The surface we are looking at belongs to the copper chaperone CopZ: a loop with small and hydrophobic side chains, running into a helix that displays acidic groups and a lysine. A nanobody covers it with its three binding loops. Everything said about binding is inferred from computed structures, and neither structures nor outcomes have been measured.

The target sequence: MRTMKKAVFQMEPFSCPSCVKKIEGALARANGVQKVKVLFHSNKVRVEFDEAIVAANDLQELIEKLGYPVLSLKVA

The starting nanobody: EVQLVESGGGLVQPGGSLRLSCAASGRTDSINRMAWFRQAPGQEREFVAGIKIITGLTLYADSVRGRFTNSRDNSKNTLYLQMNSLRAEDTAVYYCAARRPLDKKSDFEVAEMAYWGQGTLVTVSS

Computed backbone of the complex, before any changes:
Amino acid sequence: MRTMKKAVFQMEPFSCPSCVKKIEGALARANGVQKVKVLFHSNKVRVEFDEAIVAANDLQELIEKLGYPVLSLKVA
Amino acid sequence: EVQLVESGGGLVQPGGSLRLSCAASGRTDSINRMAWFRQAPGQEREFVAGIKIITGLTLYADSVRGRFTNSRDNSKNTLYLQMNSLRAEDTAVYYCAARRPLDKKSDFEVAEMAYWGQGTLVTVSS
């Protein structure tokens, strides 16, 4: 049975619009991720994901691997 | 349920090489870590090498760094361990293990592995 959850990642301020595409692309390609939205002006990344397939901490590690530090994570 | 089947163990001389395989089947989309552990007689099971499936990041125990290479074939759900420059102290039963997603910042703890293979014996001896 699939269980969809939402995560909001608080980011350091984005310095360029190309960060949006890079982060959205990488997260959208990850197995178990359904929706991705980078909120450029509020420095947030929102992800809807299947917790049976991927953990929010895995997604944080993916974002940080791209070079974008994550300040905090909330899962709903 | 996930099933893990190891193969590739055997007898090899010091300095030799072996390649271990671990084929995963079943609900393989429910795992986010795969790893090799080993257990020598009289010892606790110890981490050897692991891969974080989402990021592709590989981690190695210090005792095998530079000699062993972990890799995964995404299309076949198969984890490989290439073991080079083998030493007598590498003699052990090697186990494939897999972990489900957890809300923890742990990597490859024995207690967190949900699935284990039967093990494959590697003997390094002249």

Numbering runs sequentially along each chain, without an antibody scheme. At the outset, the binder's CDR1 holds target Asp58 through a hydrogen bond from Asn32 and a salt bridge from Arg33. In CDR2, Lys52 pairs with target Glu61, while Ile54 and Thr55 lie against the helix. In CDR3, Pro101 rests on the target loop from Ala52 to Ala55, and Asp107 sits near the like charge of target Glu61. Every change is made in the binder and judged against the parent sequence, our best design so far.

## Round 1: T55D

Following T55D, the complex is predicted to be much less stable. Binder Thr55 lies against target Glu61 and Leu62, and its backbone hydrogen-bonds to Lys65. With aspartate, no reliable pose emerges, probably because a negative charge lands beside Glu61.

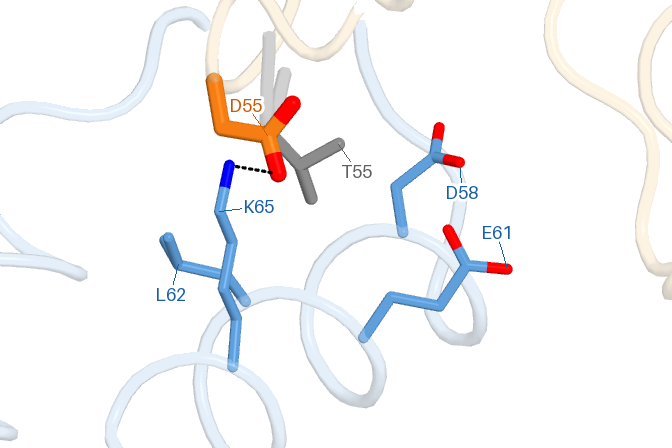
T55D near target Asp58, Glu61, Leu62 and Lys65, with the old side chain gray, the new one orange and target residues blue. Throughout, dashed lines are the polar contacts of just the one model drawn; the text counts only contacts that most of the models share.

## Round 2: D103N

The D103N variant is predicted to bind about as well. Binder Asp103 only grazes target Asn57, and asparagine adds faint contact with Ala56 and Val75. Charge seems to matter little at this fringe of CDR3, and we keep the parent sequence.

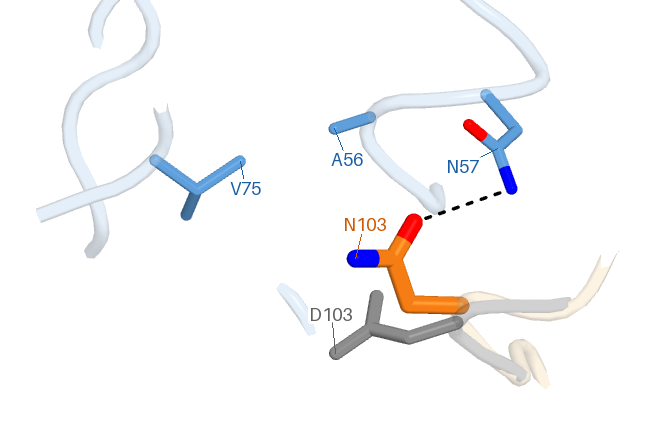
D103N with target Ala56, Asn57 and Val75.

## Round 3: S30Y, K52R, P101M, L102D

This variant is expected to be far less able to bind, and has no dependable pose. Binder Ser30 and Leu102 are peripheral, but Lys52 supplies a salt bridge and Pro101 covers the target loop. Losing proline's rigidity or bringing an acid toward that loop could hurt, though we cannot single out a cause.

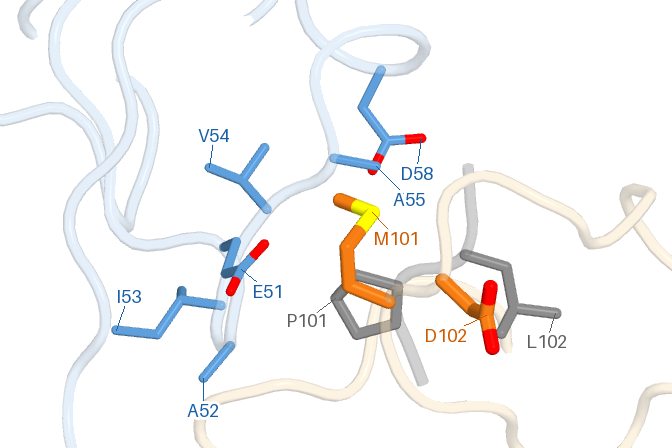
P101M and L102D, overlaid on the parent's pose, with target Glu51 through Ala55 and Asp58.

## Round 4: K104Y, K105M

For K104Y with K105M, the predicted outcome is a large loss, with no convincing pose. Both binder lysines merely brush target Asn57, so direct contacts do not explain it. Their positive charge may help from a distance on this acidic surface.

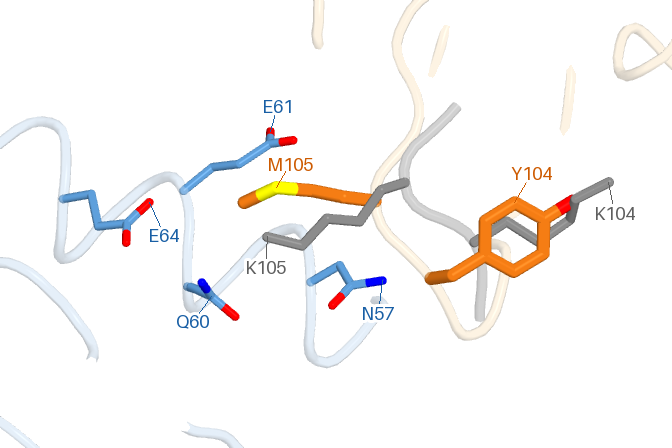
K104Y and K105M with target Asn57, Gln60, Glu61 and Glu64.

## Round 5: I54K, L102H, K105T

Here we compute much weaker binding, and the binder's placement becomes uncertain. Binder Ile54 packs against target Val54 and Asp58, whereas Leu102 and Lys105 make only glancing contact. Lysine could in principle pair with Asp58, but may fit poorly against the valine. The other changes could contribute too.

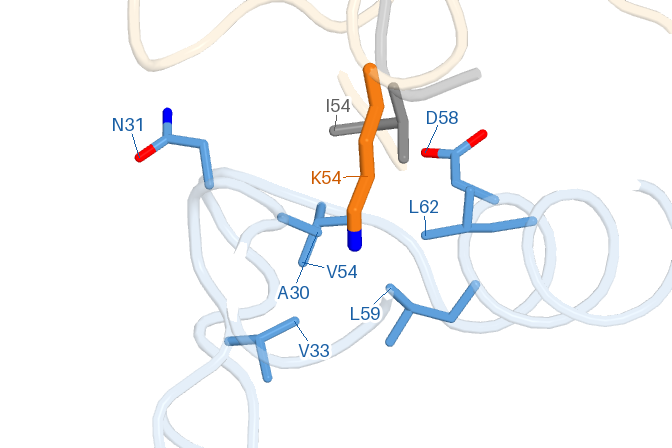
I54K, overlaid on the parent's pose, with target Ala30, Val54, Asp58 and Leu62.

## Round 6: P101D

P101D strongly disfavors binding in the prediction. The binder's proline ring covers target Ala52 through Ala55, and aspartate yields no trustworthy pose. A carboxylate plausibly suits this spot badly, facing nonpolar side chains and backbone carbonyls close to target Glu51.

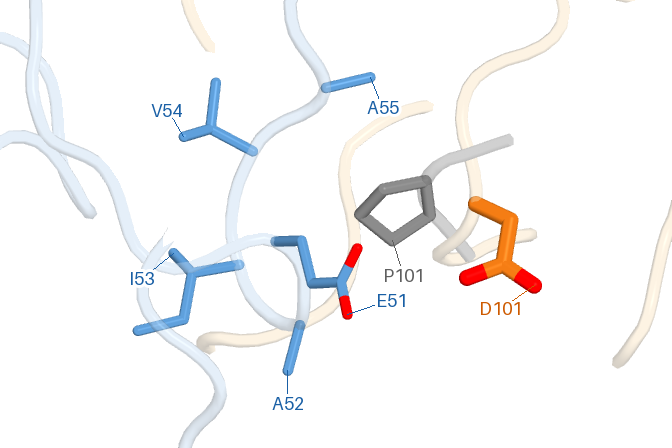
P101D, overlaid on the parent's pose, with target Glu51 through Ala55.

## Round 7: I54V, L57T, R100N, P101N

Following these changes, the modelled complex is more stable, and this becomes the parent sequence. In CDR2, Val54 keeps isoleucine's packing, and Thr57 hydrogen-bonds to target Glu61 and Lys65, where leucine made no lasting contact. In CDR3, Asn100 just reaches target Ala52, while arginine stayed clear. Asn101 still packs on the target loop, but also hydrogen-bonds to the backbone of Glu51 and, through its own backbone, to that of Ala52. Unlike proline or aspartate, asparagine has a side chain that donates hydrogen bonds.

Elsewhere, binder Asn32 bonds to the backbone of target Ile53, binder Thr55 bonds to Glu61, and binder Leu102 settles on Ala52. Binder Asp107 no longer crowds Glu61. The credit belongs to the changes as a group.

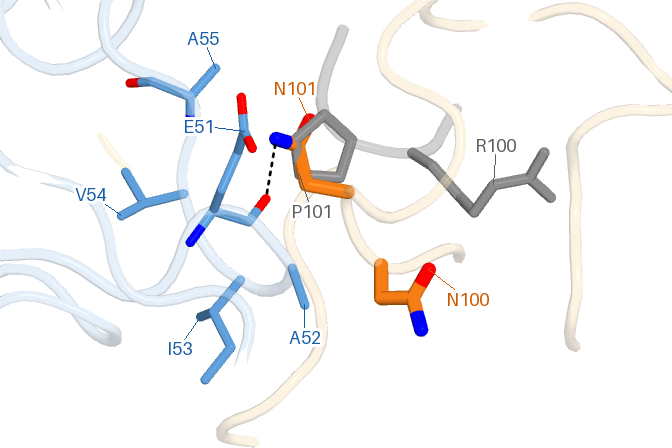
P101N and R100N with target Glu51 through Ala55.

## Round 8: I31L, T55S, D103N

This variant is predicted to bind better, and we carry it forward. Binder Ser55 keeps threonine's hydrogen bonds to target Glu61 and Lys65 but leaves Leu62, while binder Thr57 loses its bond to Lys65. Binder positions 31 and 103 have no stable contact before or after. The contacts offer no clear reason for the gain.

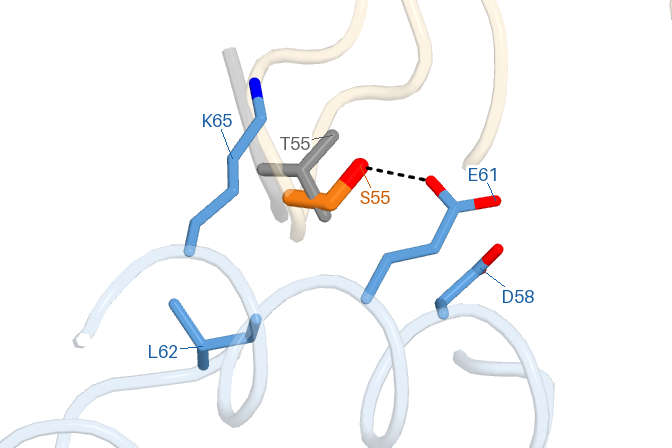
T55S with target Asp58, Glu61, Leu62 and Lys65.

## Round 9: V54Y, T57I

This pair is expected to leave the binder far less able to bind, with no settled pose. Tyrosine may be too large where binder Val54 meets target Val54 and Asp58, and isoleucine lacks the hydroxyl that binder Thr57 offers Glu61.

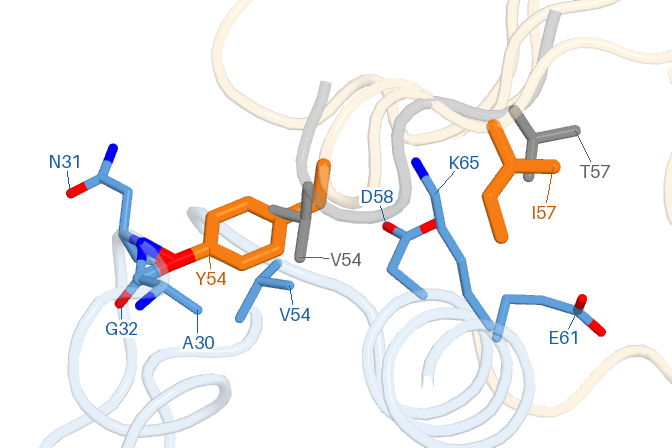
V54Y and T57I with target Ala30, Val54, Asp58, Glu61 and Lys65.

## Round 10: N100F

The predicted outcome for N100F is a loss. Binder Asn100 lightly contacts target Ala52, and phenylalanine finds no lasting partner. So slight a contact explains little; the ring may instead disturb CDR3 beside Asn101.

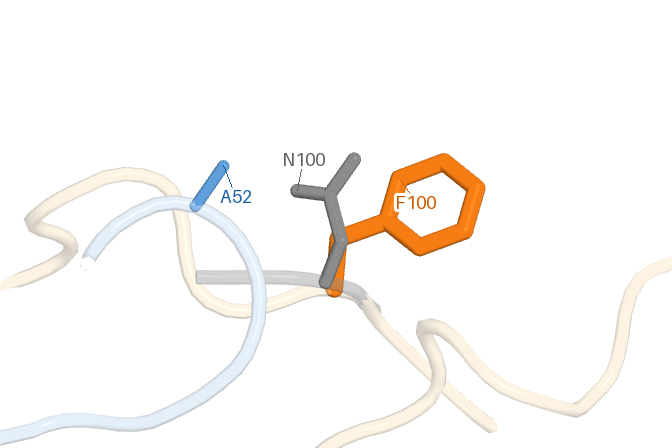
N100F with target Ala52.

## Round 11: D29E, V54L, T57L

For this set we compute much weaker binding. Binder Glu29 skims target Asn31 and Ile53, as aspartate did. Binder Leu54 keeps Asp58 but trades target Val54 for Ala30, Leu59 and Leu62, and binder Leu57 cannot hydrogen-bond to Glu61. Broader hydrophobic contact apparently fails to make up for what is lost.

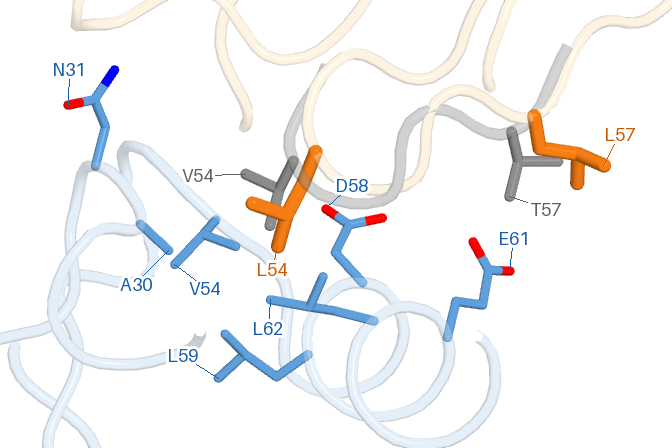
V54L and T57L with target Ala30, Val54, Asp58, Leu59, Glu61 and Leu62.

## Round 12: L31F

L31F favors binding in the prediction, giving us a new parent sequence. Neither side chain stays in contact with the target, yet binder Ser55 now packs against target Asp58, and binder Thr57 against Glu61. The effect is presumably indirect, through the way the loops sit.

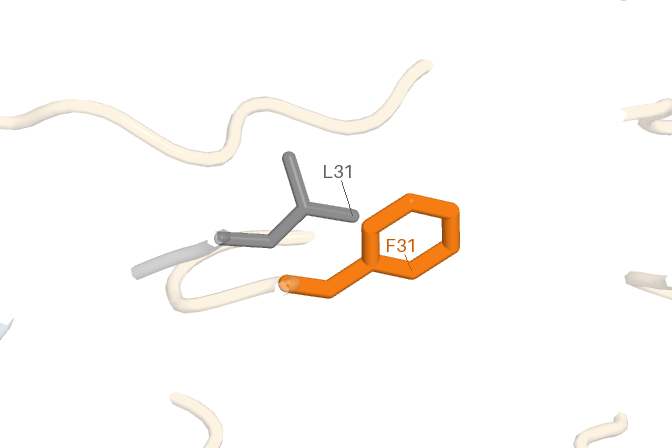
L31F, with no target residue near enough to draw.

## Round 13: S55T

Following S55T, the complex is predicted to be much less stable. Threonine keeps serine's hydrogen bonds, but packs against target Leu62 in place of Asp58. Binder Asn32, Thr57 and Asn101 gain hydrogen bonds, while Thr57 loses its packing on Glu61. Binder Leu102 loses its backbone bond to target Ala52 and its packing on target Val54. The added methyl may shift the whole binder, so extra hydrogen bonds are no guarantee.

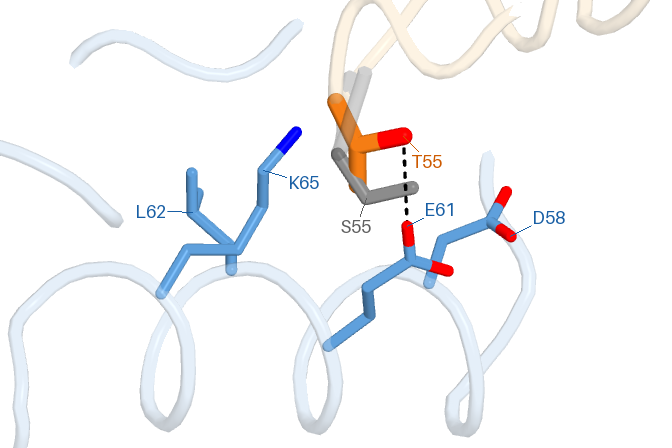
S55T with target Asp58, Glu61, Leu62 and Lys65.

## Round 14: D29E, K52H, L102I

This variant is predicted to bind far worse and cannot be placed with confidence. In the parent sequence, the backbone of binder Asp29 bonds to target Asn31, Lys52 pairs with Glu61, and Leu102 lies along the target loop. Histidine, shorter and mostly neutral, would probably give up the salt bridge, and isoleucine's branching may alter the fit to the loop.

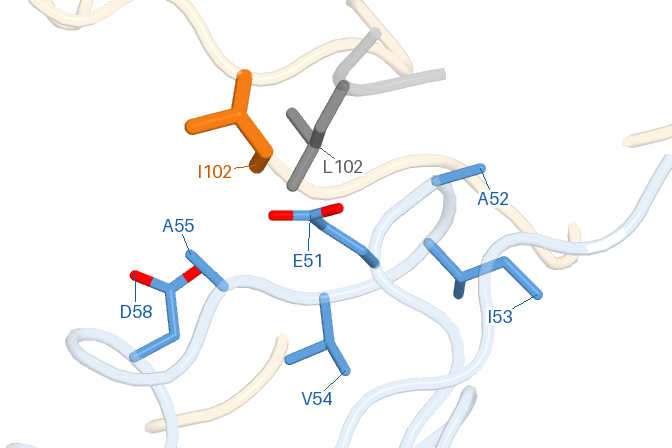
L102I with target Glu51 through Ala55 and Asp58.

## Round 15: A114D

A114D is expected to leave the binder far less able to bind. This CDR3 position has no persistent target contact with either residue. Even so, binder Ser55 and Thr57 lose packing on target Asp58 and Glu61, and binder Leu102 loses its backbone bond to Ala52. That suggests an indirect effect in this parent sequence.

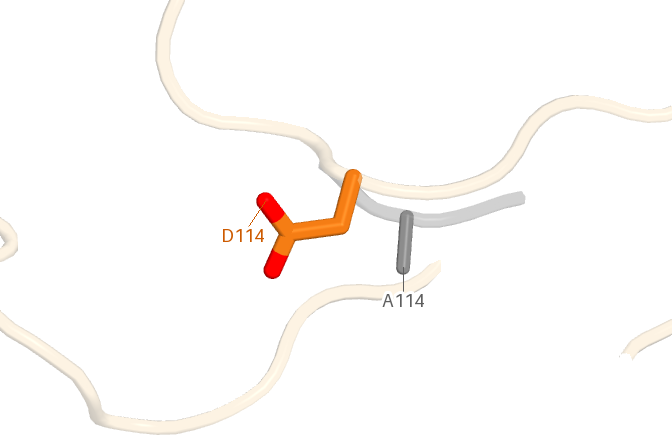
A114D, with no target residue within drawing distance.

## Round 16: V54D, S55N, T57S, N103S

The computed outcome for these changes is a large loss, with no credible pose. Binder Asp54 would put a charge against target Val54 and near Asp58. Meanwhile, binder Ser55 and Thr57, both bonded to Glu61, change size, and Asn103 only grazes Ala52. The new acid is a likely suspect, but it is not tested alone.

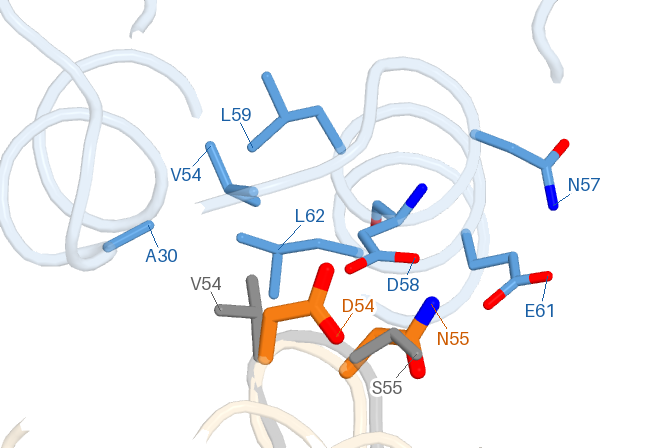
V54D and S55N, overlaid on the parent's pose, with target Val54, Asp58, Glu61 and Leu62.

## Round 17: F31L, A114D

For this pair we compute tighter binding, and it becomes the parent sequence. Binder Leu31 brushes target Ile53, which phenylalanine did not, and Asp114 stays off the target. The contacts lost in round 15 go again, but binder Asn32 now hydrogen-bonds to target Asp58, and binder Asn101 to the backbones of Glu51 and Ala52.

Notice that Asp114 fares badly alongside Phe31 and well alongside Leu31. The two positions seem to depend on each other, for reasons the contacts leave open.

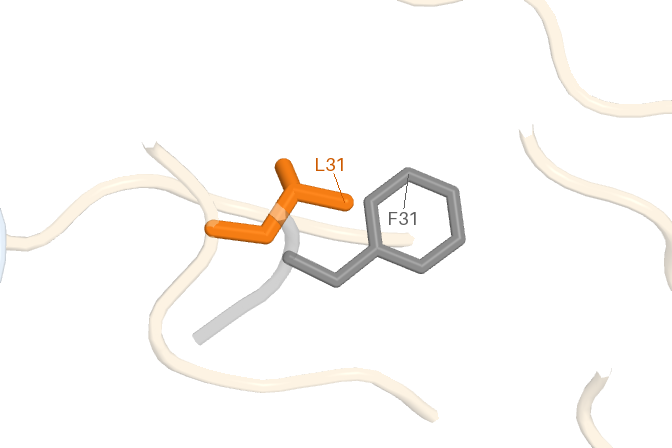
F31L, with no target residue close enough to show.

## Round 18: D29N, N32G, S55L

Together, these changes strongly disfavor binding in the prediction, and no reliable pose remains. Binder Asp29 is marginal, but glycine removes the side chain with which Asn32 reaches target Ile53 and Asp58. Leucine replaces the small hydroxyl of binder Ser55 with hydrocarbon bulk beside Glu61. Either could be costly.

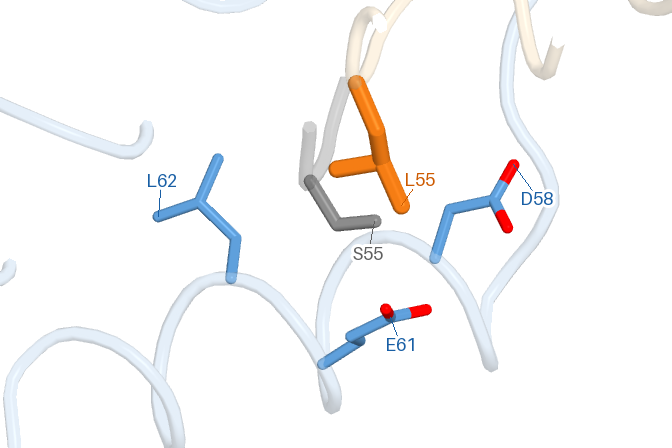
S55L with target Asp58, Glu61 and Leu62.

## Round 19: D29T, N32K, S55G, L102W

Following these changes, the modelled complex is much less stable and its pose uncertain. Beyond the peripheral change at binder position 29, lysine may overshoot Asn32's partners, glycine removes Ser55's hydroxyl, and tryptophan may crowd the spot where Leu102 meets target Ala52. We cannot separate these effects.

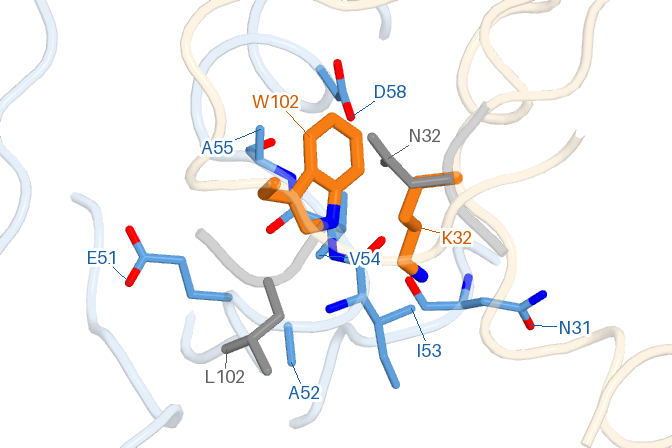
L102W and N32K, overlaid on the parent's pose, with target Asn31, Glu51 through Ala55, and Asp58.

## What this surface wants

The best design overall comes from round 17 and carries I31L, I54V, T55S, L57T, R100N, P101N, D103N and A114D. It is predicted to bind far better than the start, with a confidently modelled interface.

Its sequence: EVQLVESGGGLVQPGGSLRLSCAASGRTDSLNRMAWFRQAPGQEREFVAGIKIVSGTTLYADSVRGRFTNSRDNSKNTLYLQMNSLRAEDTAVYYCAARNNLNKKSDFEVAEMDYWGQGTLVTVSS

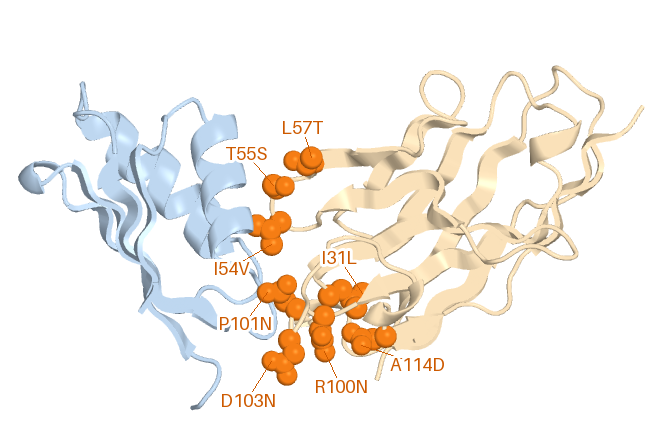
The final complex, with the target pale blue, the binder pale orange and side chains that differ from the start as orange spheres.

Along the target helix, the predictions favor positive charges and small polar groups. Binder Arg33 and Asn32 hold Asp58, with Asn32 also reaching the backbone of Ile53. Binder Lys52, Ser55 and Thr57 surround Glu61, and binder Val54 gives a compact hydrophobic contact with target Val54. Along the target loop, they favor a neutral hydrogen-bond donor, binder Asn101, facing the backbone of Glu51 and Ala52, with binder Leu102 packed beside it. Many of these preferences rest on changes made in groups.

The single changes argue against an acid at binder position 55 or 101, phenylalanine at 100, and even an added methyl on Ser55. The grouped changes caution against bulk or charge at binder position 54, losing the hydroxyl at 57, and replacing Lys52 or the lysines at 104 and 105. Finally, binder positions 31 and 114 sway the predictions with little or no target contact, and are best judged together.